# Nanobody mutants against an antitoxin domain

The target is the antitoxin Xre/MbcA/ParS-like toxin-binding domain-containing protein from Pseudomonadota.

Target sequence: MTHAQLAQSKVVSGFVDSLQEPRTPYISPKRLSQALGVKVANLAQLTGVHRNTLRNPSSERLQGRMREMVKVISAATELTGDVDKAIYWYRNEPIADYGHRTAAELVAGGQVEAVLAFIRDLENGARG

Starting nanobody, numbered sequentially along the chain: QLQLVESGGGLVQPGGSLRLSCEASGFTVSTSPMGWYRQAPGKQRELVAFIIIDGSTGYADSVKGRFTISRDNAKNTVYLQMNSLRPEDTAIYYCAKSEFVLLVRLESGYKYWGKGTPVTVSS

In silico complex, binder last:
């Protein structure tokens, strides 16, 4: 593992760690929304859950959706080297192969594996 | 049709400053990630700085605090302000356009390149 790979791994693990509330095993919707630059209420759209699901932050449906978002953002961060640039991409950059939808829209619609495959394919073509 | 033209290079003493310009044609600089690369003799080309669509920036560790990338959308131009120059900054500096935010730190993600502008930092 190269020095660059170790540094990027630390950036990703630092991001993931920052999303957990102290003394809980769960991703904090408040911390995730802050990292994304959105209000907690808007997290329903990004996770693809009903707004009422946000009332129970530990629900497995919400937690599972947030873990999928974090997985995509973490994979993007390994390429960008900066969490903020990965979040910009996640929310804003259209993906031509998927009807110009953003990664956020695809993840909200349940297409997490398609987005992860896209990231891997882009990296392989660039490094290839 | 896409073209990037760098200017502003030259000879400067250590501790001095230069501002490089990169005028773009055939596209709008605010719609793509843009980067500055440099290549010293006998070395691989390396990323110096980049700016992405929302205006946020990134830098190589060796230039942080000394160099600033910026853009002027009205002039369709990207700048690299280089302060506190050192002899190890001597290189040909290239402006480049990336296709993807995800590839902004990978040289192969930059598909369009200028011809470069030489910078020499010497007594």
């Amino acid at each position: 593992m190269t020095h660059a790979q170790l540094a990027q791994s630390k950036v990703v693990s630092g991001f993931v760690d920052s999303l957990q509330e102290p003394r809980t095993p769960y991703i904090s919707p408040k911390r995730l929304s802050q990292a994304l630059g959105v209000k907690v209420a808007n997290l329903a759209q990004l996770t693809g859950v009903h707004r009422n699901t946000l009332r129970n932050p530990s629900s497995e449906r919400l937690q599972g959706r947030m873990r999928e978002m974090v997985k995509v953002i973490s994979a993007a961060t390994e390429l960008t080297g900066d969490v903020d640039k990965a979040i910009y991409w996640y929310r804003n950059e259209p993906i031509a192969d998927y009807g110009h939808r953003t990664a956020a829209e695809l993840v909200a619609g349940g297409q997490v594996e398609a987005v992860l495959a896209f990231i891997r394919d882009l990296e392989n073509g660039a490094r290839g | 049709q896409l073209q990037l033209v760098e200017s502003g290079g030259g000879l400067v003493q250590p501790g001095g400053s230069l501002r490089l310009s990169c005028e773009a044609s055939g596209f709008t600089v605010s719609t793509s990630p843009m980067g500055w690369y440099r290549q010293a003799p006998g070395k691989q080309r390396e990323l110096v700085a980049f700016i992405i669509i929302d205006g946020s920036t990134g830098y190589a560790d060796s230039v942080k605090g000394r160099f600033t990338i910026s853009r002027d959308n009205a002039k369709n131009t990207v700048y690299l302000q280089m302060n506190s120059l050192r002899p190890e900054d001597t290189a040909i500096y290239y402006c480049a356009k990336s296709e993807f935010v995800l590839l902004v730190r990978l040289e192969s993600g930059y598909k369009y390149w200028g011809k470069g502008t030489p910078v020499t930092v010497s007594s």

All structures and binding outcomes here are computer predictions, not measurements.

## The center of the CDR3 contact

With the starting nanobody as the reference, what does Leu102Ile do?

Prediction: The substitution is severely damaging. Binder Leu102 nestles among target Ala76, Leu79, Trp89 and Leu122, all on helices, whereas the mutant cannot be placed reliably on the target. Isoleucine is just as large but branches nearer the backbone, so this hydrophobic pocket probably selects for shape.

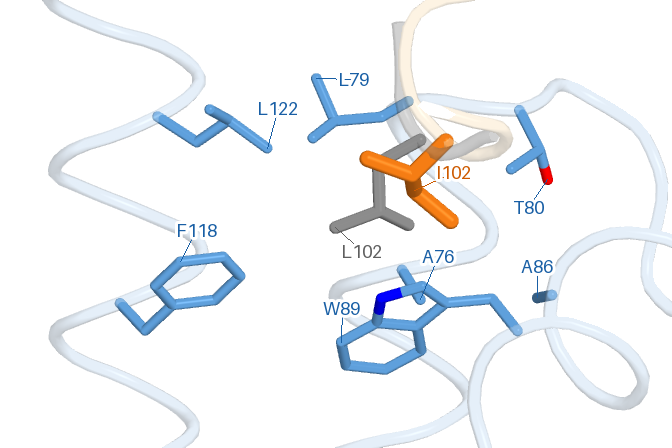
Leu102Ile is laid onto the reference pose, with the old side chain gray, the new one orange, and target residues including Ala76, Leu79, Trp89 and Leu122 blue. These views use one predicted model apiece and draw its polar contacts as dashes; some don't hold up in repeat predictions, and the text doesn't count them.

## CDR2 and the target's Asp82 to Tyr88 stretch

How does Ser56Tyr, in CDR2, fare?

Prediction: It is strongly damaging. The binder's small serine rests against target Lys85, and with tyrosine no dependable complex emerges. There may be too little room for an aromatic ring here.

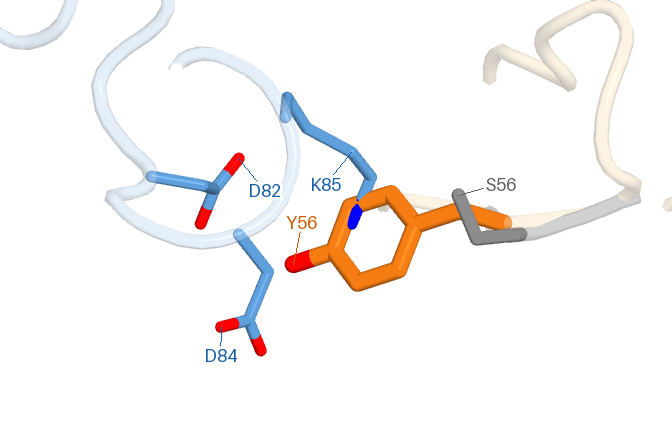
Ser56Tyr is overlaid on the reference pose near target Asp82, Asp84 and Lys85.

What about Ser56Tyr + Arg105Ser?

Prediction: The pair is heavily damaging. In the reference, binder Arg105 lies against target Thr80 and Gly81, hydrogen bonds to the Thr80 backbone and forms a salt bridge with Asp82. The mutant's placement is uncertain. Serine lacks arginine's reach and charge, but Ser56Tyr is already damaging alone, so the cost of Arg105Ser cannot be separated out.

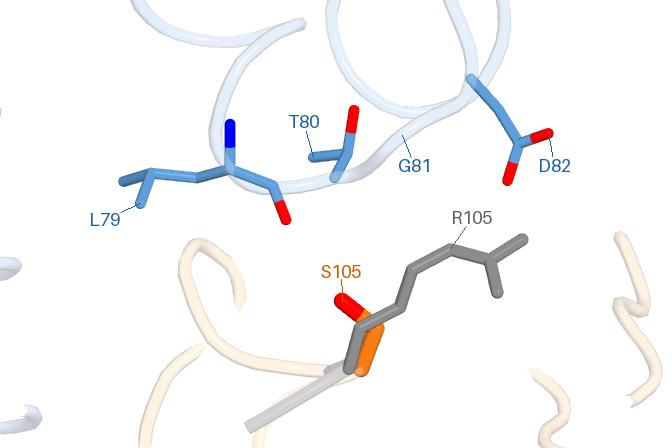
Arg105Ser is superimposed on the reference pose beside target Thr80, Gly81 and Asp82.

What follows from Ile53Asn?

Prediction: This substitution is advantageous, and the mutant becomes the reference. Both isoleucine and asparagine lean on target Tyr88, so the contacts do not explain the gain. A polar side chain may simply be more comfortable this close to target Glu93.

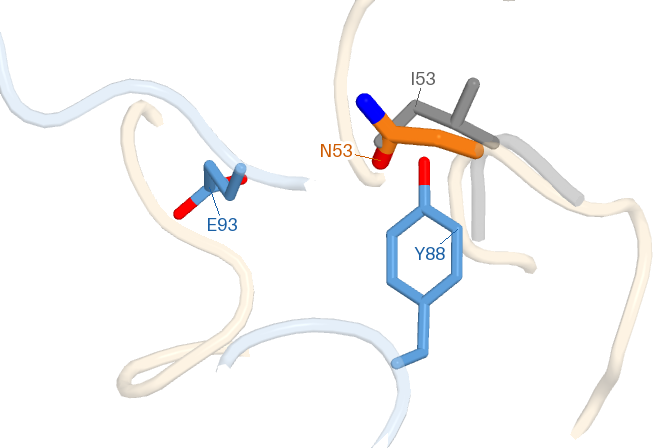
Ile53Asn is shown with target Tyr88 and Glu93.

Next door in CDR2, what does Asp54Leu do?

Prediction: It is very damaging. Binder Asp54 also touches target Tyr88, but the leucine mutant finds no convincing position. Leucine can pair well with an aromatic ring, so the result suggests that aspartate's charge or polarity matters, perhaps for the shape of the loop.

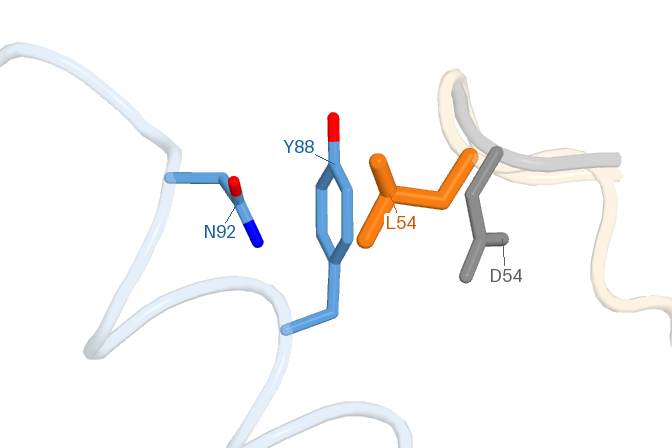
Asp54Leu is laid onto the reference pose near target Tyr88 and Asn92.

## CDR3 on either side of the pocket

What is the effect of Arg105Gly?

Prediction: The effect is severely damaging. Binder Arg105 ties CDR3 to the backbone of target Thr80 and the carboxylate of Asp82, and with glycine the complex is no longer modelled with confidence. Glycine can supply neither side-chain interaction and may also loosen the loop.

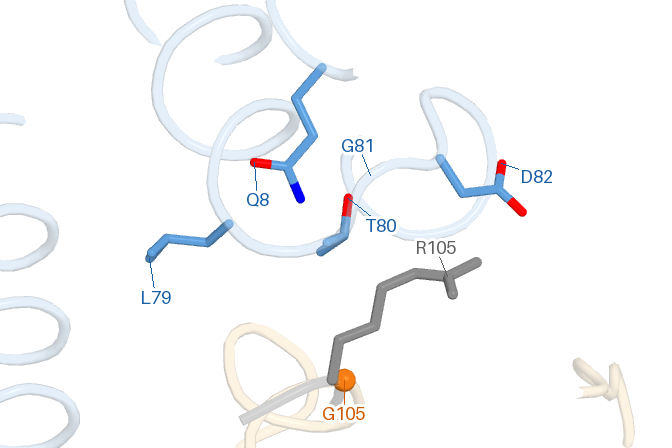
Arg105Gly is shown with target Leu79, Thr80, Gly81 and Asp82.

How does Leu103Met compare with the reference?

Prediction: Methionine is strongly damaging. Binder Leu103 sits against target Leu122 and Ala126, while the mutant has no trustworthy bound arrangement. Hydrophobicity alone seems insufficient, and leucine's compact, forked tip may be what fits this helical surface.

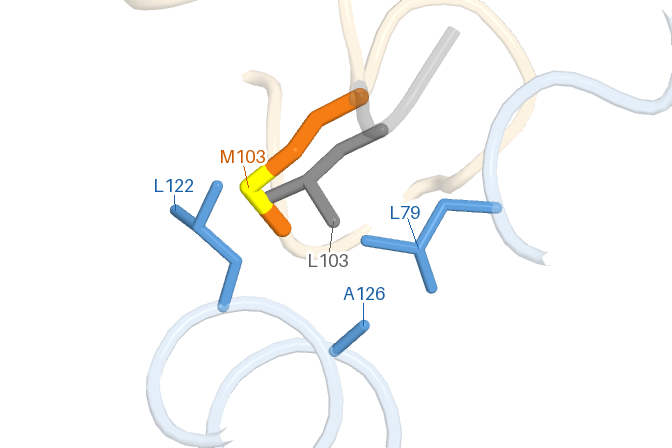
Leu103Met appears beside target Leu79, Leu122 and Ala126.

## CDR1 and neighboring CDR2

What happens with Pro33Ile, in CDR1?

Prediction: It is advantageous, and it joins Asn53 in the reference. Neither proline nor isoleucine keeps a consistent contact with the target, so the interface offers no direct explanation. Replacing proline frees the backbone, which might help the adjacent loops settle.

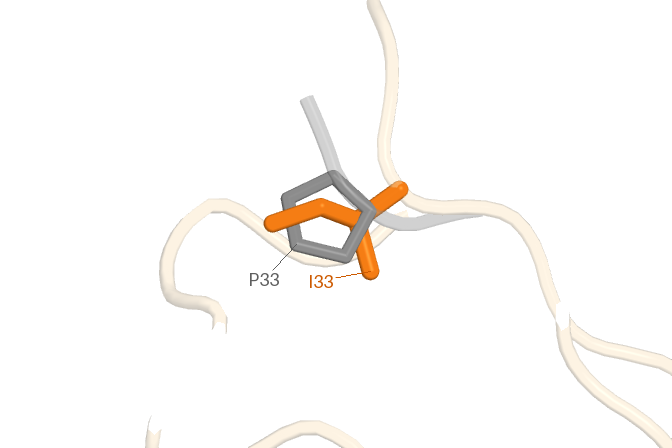
Pro33Ile is shown with no target residue near enough to draw.

With Ile33 in place, how does Asp54Leu fare?

Prediction: Once again it is very damaging. Binder Asp54 still meets target Tyr88 in the reference, and leucine again leaves the docking uncertain. The preference for aspartate holds with either residue at binder position 33.

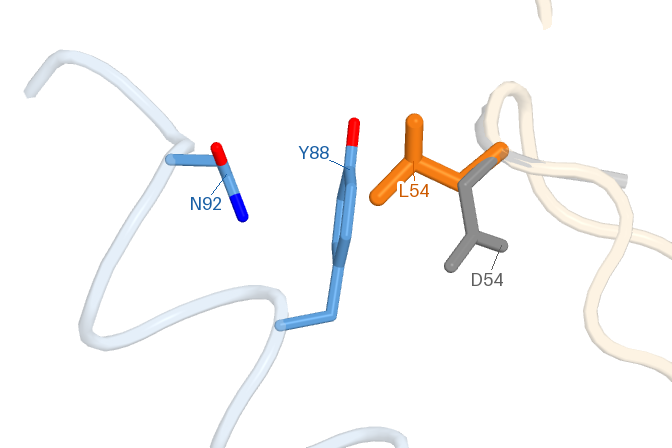
Asp54Leu is overlaid on the reference pose beside target Tyr88 and Asn92.

## The target's C-terminal edge

What does Leu106Glu + Ser108Tyr do in CDR3?

Prediction: Together they are severely damaging. Binder Leu106 lies along target Arg127, and binder Ser108 touches target Ala126 and hydrogen bonds to its backbone. The mutant cannot be positioned reliably, even though glutamate might in principle pair with arginine. Lost hydrophobic contact, tyrosine's bulk or both could be responsible.

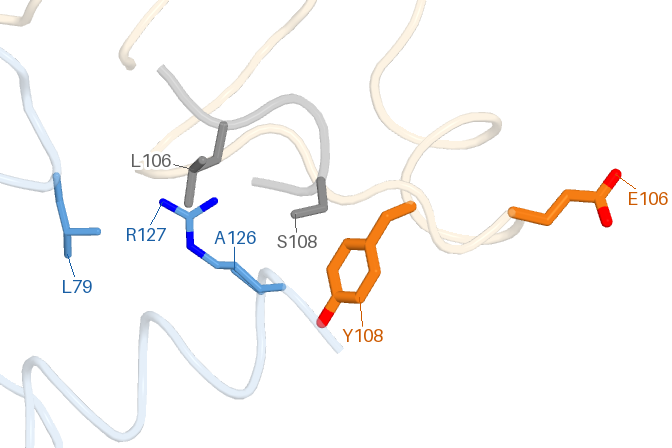
Leu106Glu + Ser108Tyr is laid onto the reference pose near target Leu79, Ala126 and Arg127.

## Hydrophobic contacts of CDR2 and CDR3

What comes of Ile52Leu + Leu103Ala?

Prediction: The combination is heavily damaging. Binder Ile52 spans target Lys85 and Tyr88, while binder Leu103 covers target Leu122 and Ala126. No credible complex emerges for the mutant. Two patches change at once, so this pair cannot tell us which matters more.

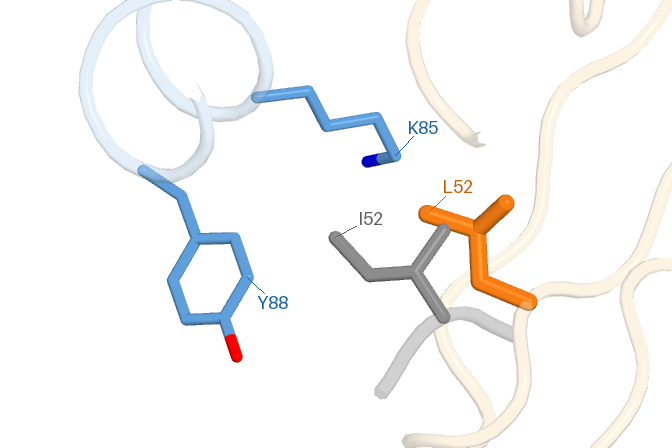
Ile52Leu is shown against target Lys85 and Tyr88.

And Ile52Val on its own?

Prediction: This too is strongly damaging. Valine keeps isoleucine's branching and is only one carbon smaller, yet the binder's placement becomes doubtful. The full isoleucine side chain may be needed to reach both the hydrocarbon stem of target Lys85 and the ring of Tyr88.

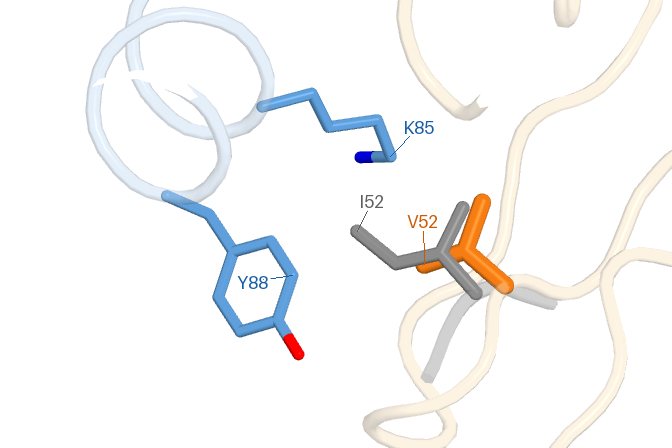
Ile52Val appears with target Lys85 and Tyr88.

How does Val101Lys + Leu102Val turn out?

Prediction: It is severely damaging. Binder Val101 tucks against target Lys85, Tyr88, Trp89 and Glu93, with a backbone hydrogen bond to Glu93, and binder Leu102 fills the adjacent pocket. The mutant has no well-defined place on the target. A long, charged lysine may fit poorly and valine may underfill the pocket, but neither effect is isolated.

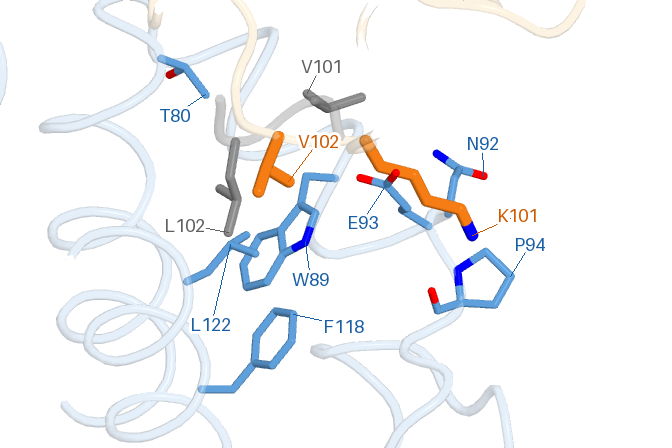
Val101Lys + Leu102Val is superimposed on the reference pose among target Trp89, Glu93, Phe118 and Leu122.

What about Leu102Asn alone?

Prediction: Asparagine is very damaging. Leucine's fit among target Ala76, Leu79, Trp89 and Leu122 gives way to an unreliable complex, plausibly because burying an amide in nonpolar surroundings is costly. Taken with Leu102Ile, this suggests that the pocket needs both hydrophobicity and leucine's shape.

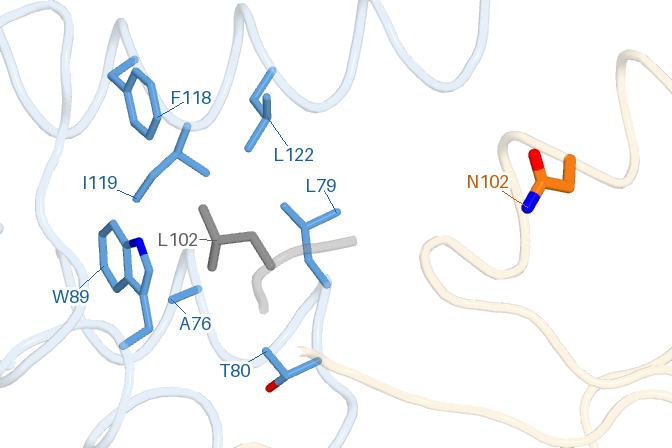
Leu102Asn is laid onto the reference pose among target Ala76, Leu79, Trp89 and Leu122.

What does Leu103Ala do by itself?

Prediction: It is heavily damaging. Alanine still touches target Leu122 but no longer reaches Ala126, and the effects spread. Binder Leu102 gains contact with target Phe118, but binder Arg105 loses its salt bridge to target Asp82, binder Leu106 leaves target Arg127, and binder Ser108 loses its hydrogen bond to target Ala126. Leu103 appears to brace CDR3 in a way that neither alanine nor methionine reproduces.

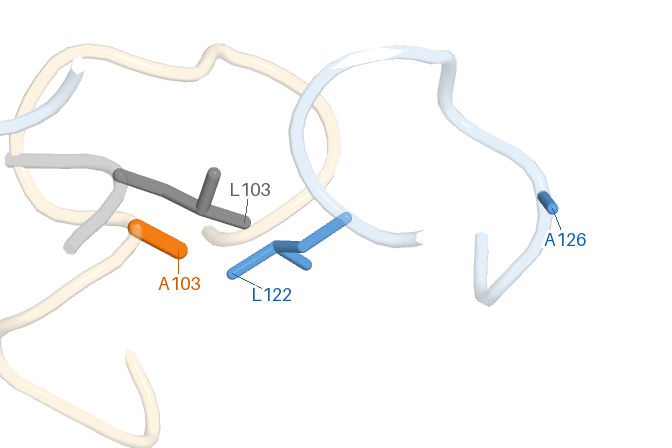
Leu103Ala is shown with target Leu122 and Ala126.

## The rim of the interface

What is the effect of Leu106Phe?

Prediction: Phenylalanine is advantageous and is carried into the reference. Where binder Leu106 meets only target Arg127, the ring also reaches Leu79 and Ala126. Its broad face probably helps by covering nonpolar surface between two target helices.

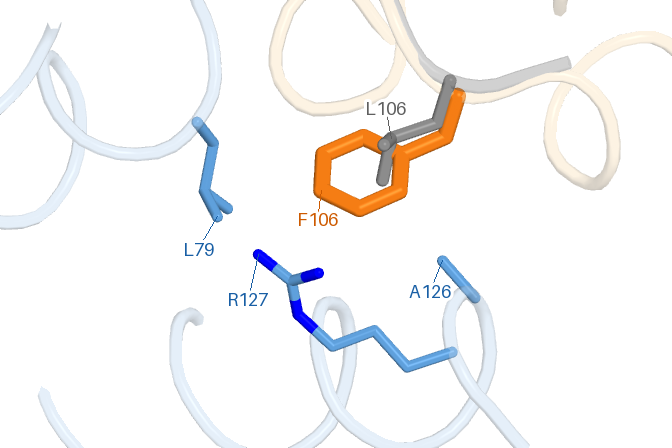
Leu106Phe appears beside target Leu79, Ala126 and Arg127.

How does Asn53Gln + Phe100Arg fare?

Prediction: The pair is advantageous, and both substitutions enter the reference. Binder Gln53 stays against target Tyr88 and, being longer than asparagine, adds a hydrogen bond to Glu93. Binder Arg100 keeps phenylalanine's contact with target Leu122 and also meets Phe118. Meanwhile, binder Leu103 and Ser108 stop resting against target Ala126, although the serine's hydrogen bond survives. The gains seem to outweigh these losses, but neither substitution can be credited alone.

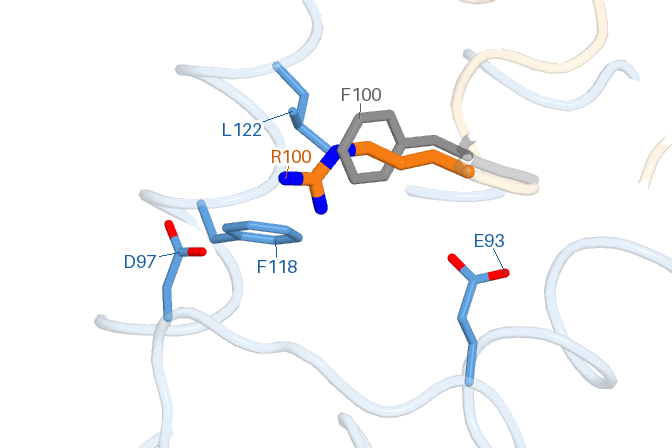
Phe100Arg is shown with target Glu93, Asp97, Phe118 and Leu122.

What happens with Ser108Leu?

Prediction: The substitution is severely damaging. Binder Ser108 hydrogen bonds to the backbone of target Ala126, and the leucine mutant cannot be docked with any assurance. Leucine has no hydroxyl and takes more room, so a small polar residue appears to suit this edge.

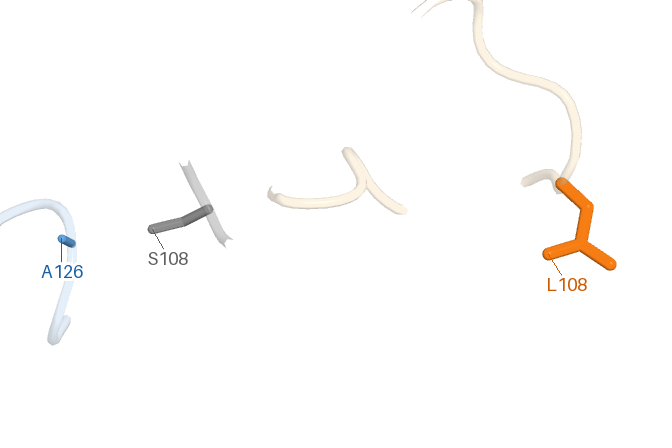
Ser108Leu is overlaid on the reference pose beside target Ala126.

## The whole interface

The best design carries Pro33Ile + Ile53Gln + Phe100Arg + Leu106Phe. Relative to the start, this set is predicted to be strongly advantageous, and the interface is modelled with confidence.

Final sequence: QLQLVESGGGLVQPGGSLRLSCEASGFTVSTSIMGWYRQAPGKQRELVAFIIQDGSTGYADSVKGRFTISRDNAKNTVYLQMNSLRPEDTAIYYCAKSERVLLVRFESGYKYWGKGTPVTVSS

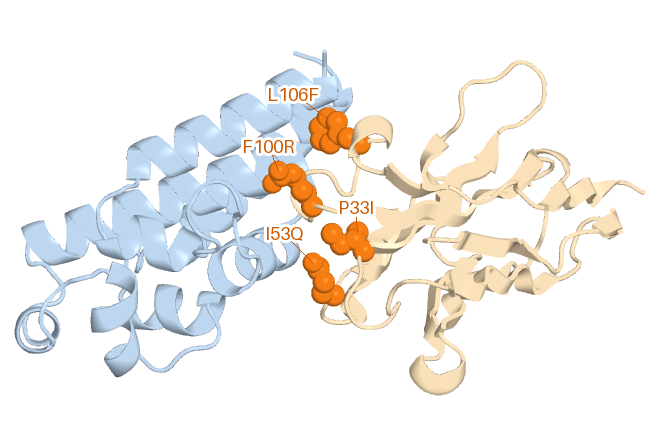
The final complex shows the target in pale blue and the binder in pale orange, with side chains that differ from the start as orange spheres.

The predictions favor a hydrophobic CDR3 core fitted closely to the target's helices. Binder Val101 lies against target Tyr88 and Trp89, binder Leu102 sits among target Ala76, Trp89 and Leu122, and binder Leu103 rests on target Leu122. In CDR2, Phe50, Ile52 and Asp54 cover the target's Lys85 and Tyr88 patch, while binder Thr57 adds a backbone hydrogen bond to that lysine.

Around this core, they favor arginine at binder position 105 for target Thr80 and Asp82, an aromatic ring at 106 for target Leu79, Ala126 and Arg127, and serine at 108 for the target's backbone. They also favor an amide at binder position 53, with glutamine and Arg100 supported only as a pair, and isoleucine over proline at 33.

They argue against reshaping or shortening binder Ile52, Leu102 or Leu103, even conservatively, and against a polar residue at 102, leucine at 54, bulk at 56 or 108, or loss of the arginine at 105.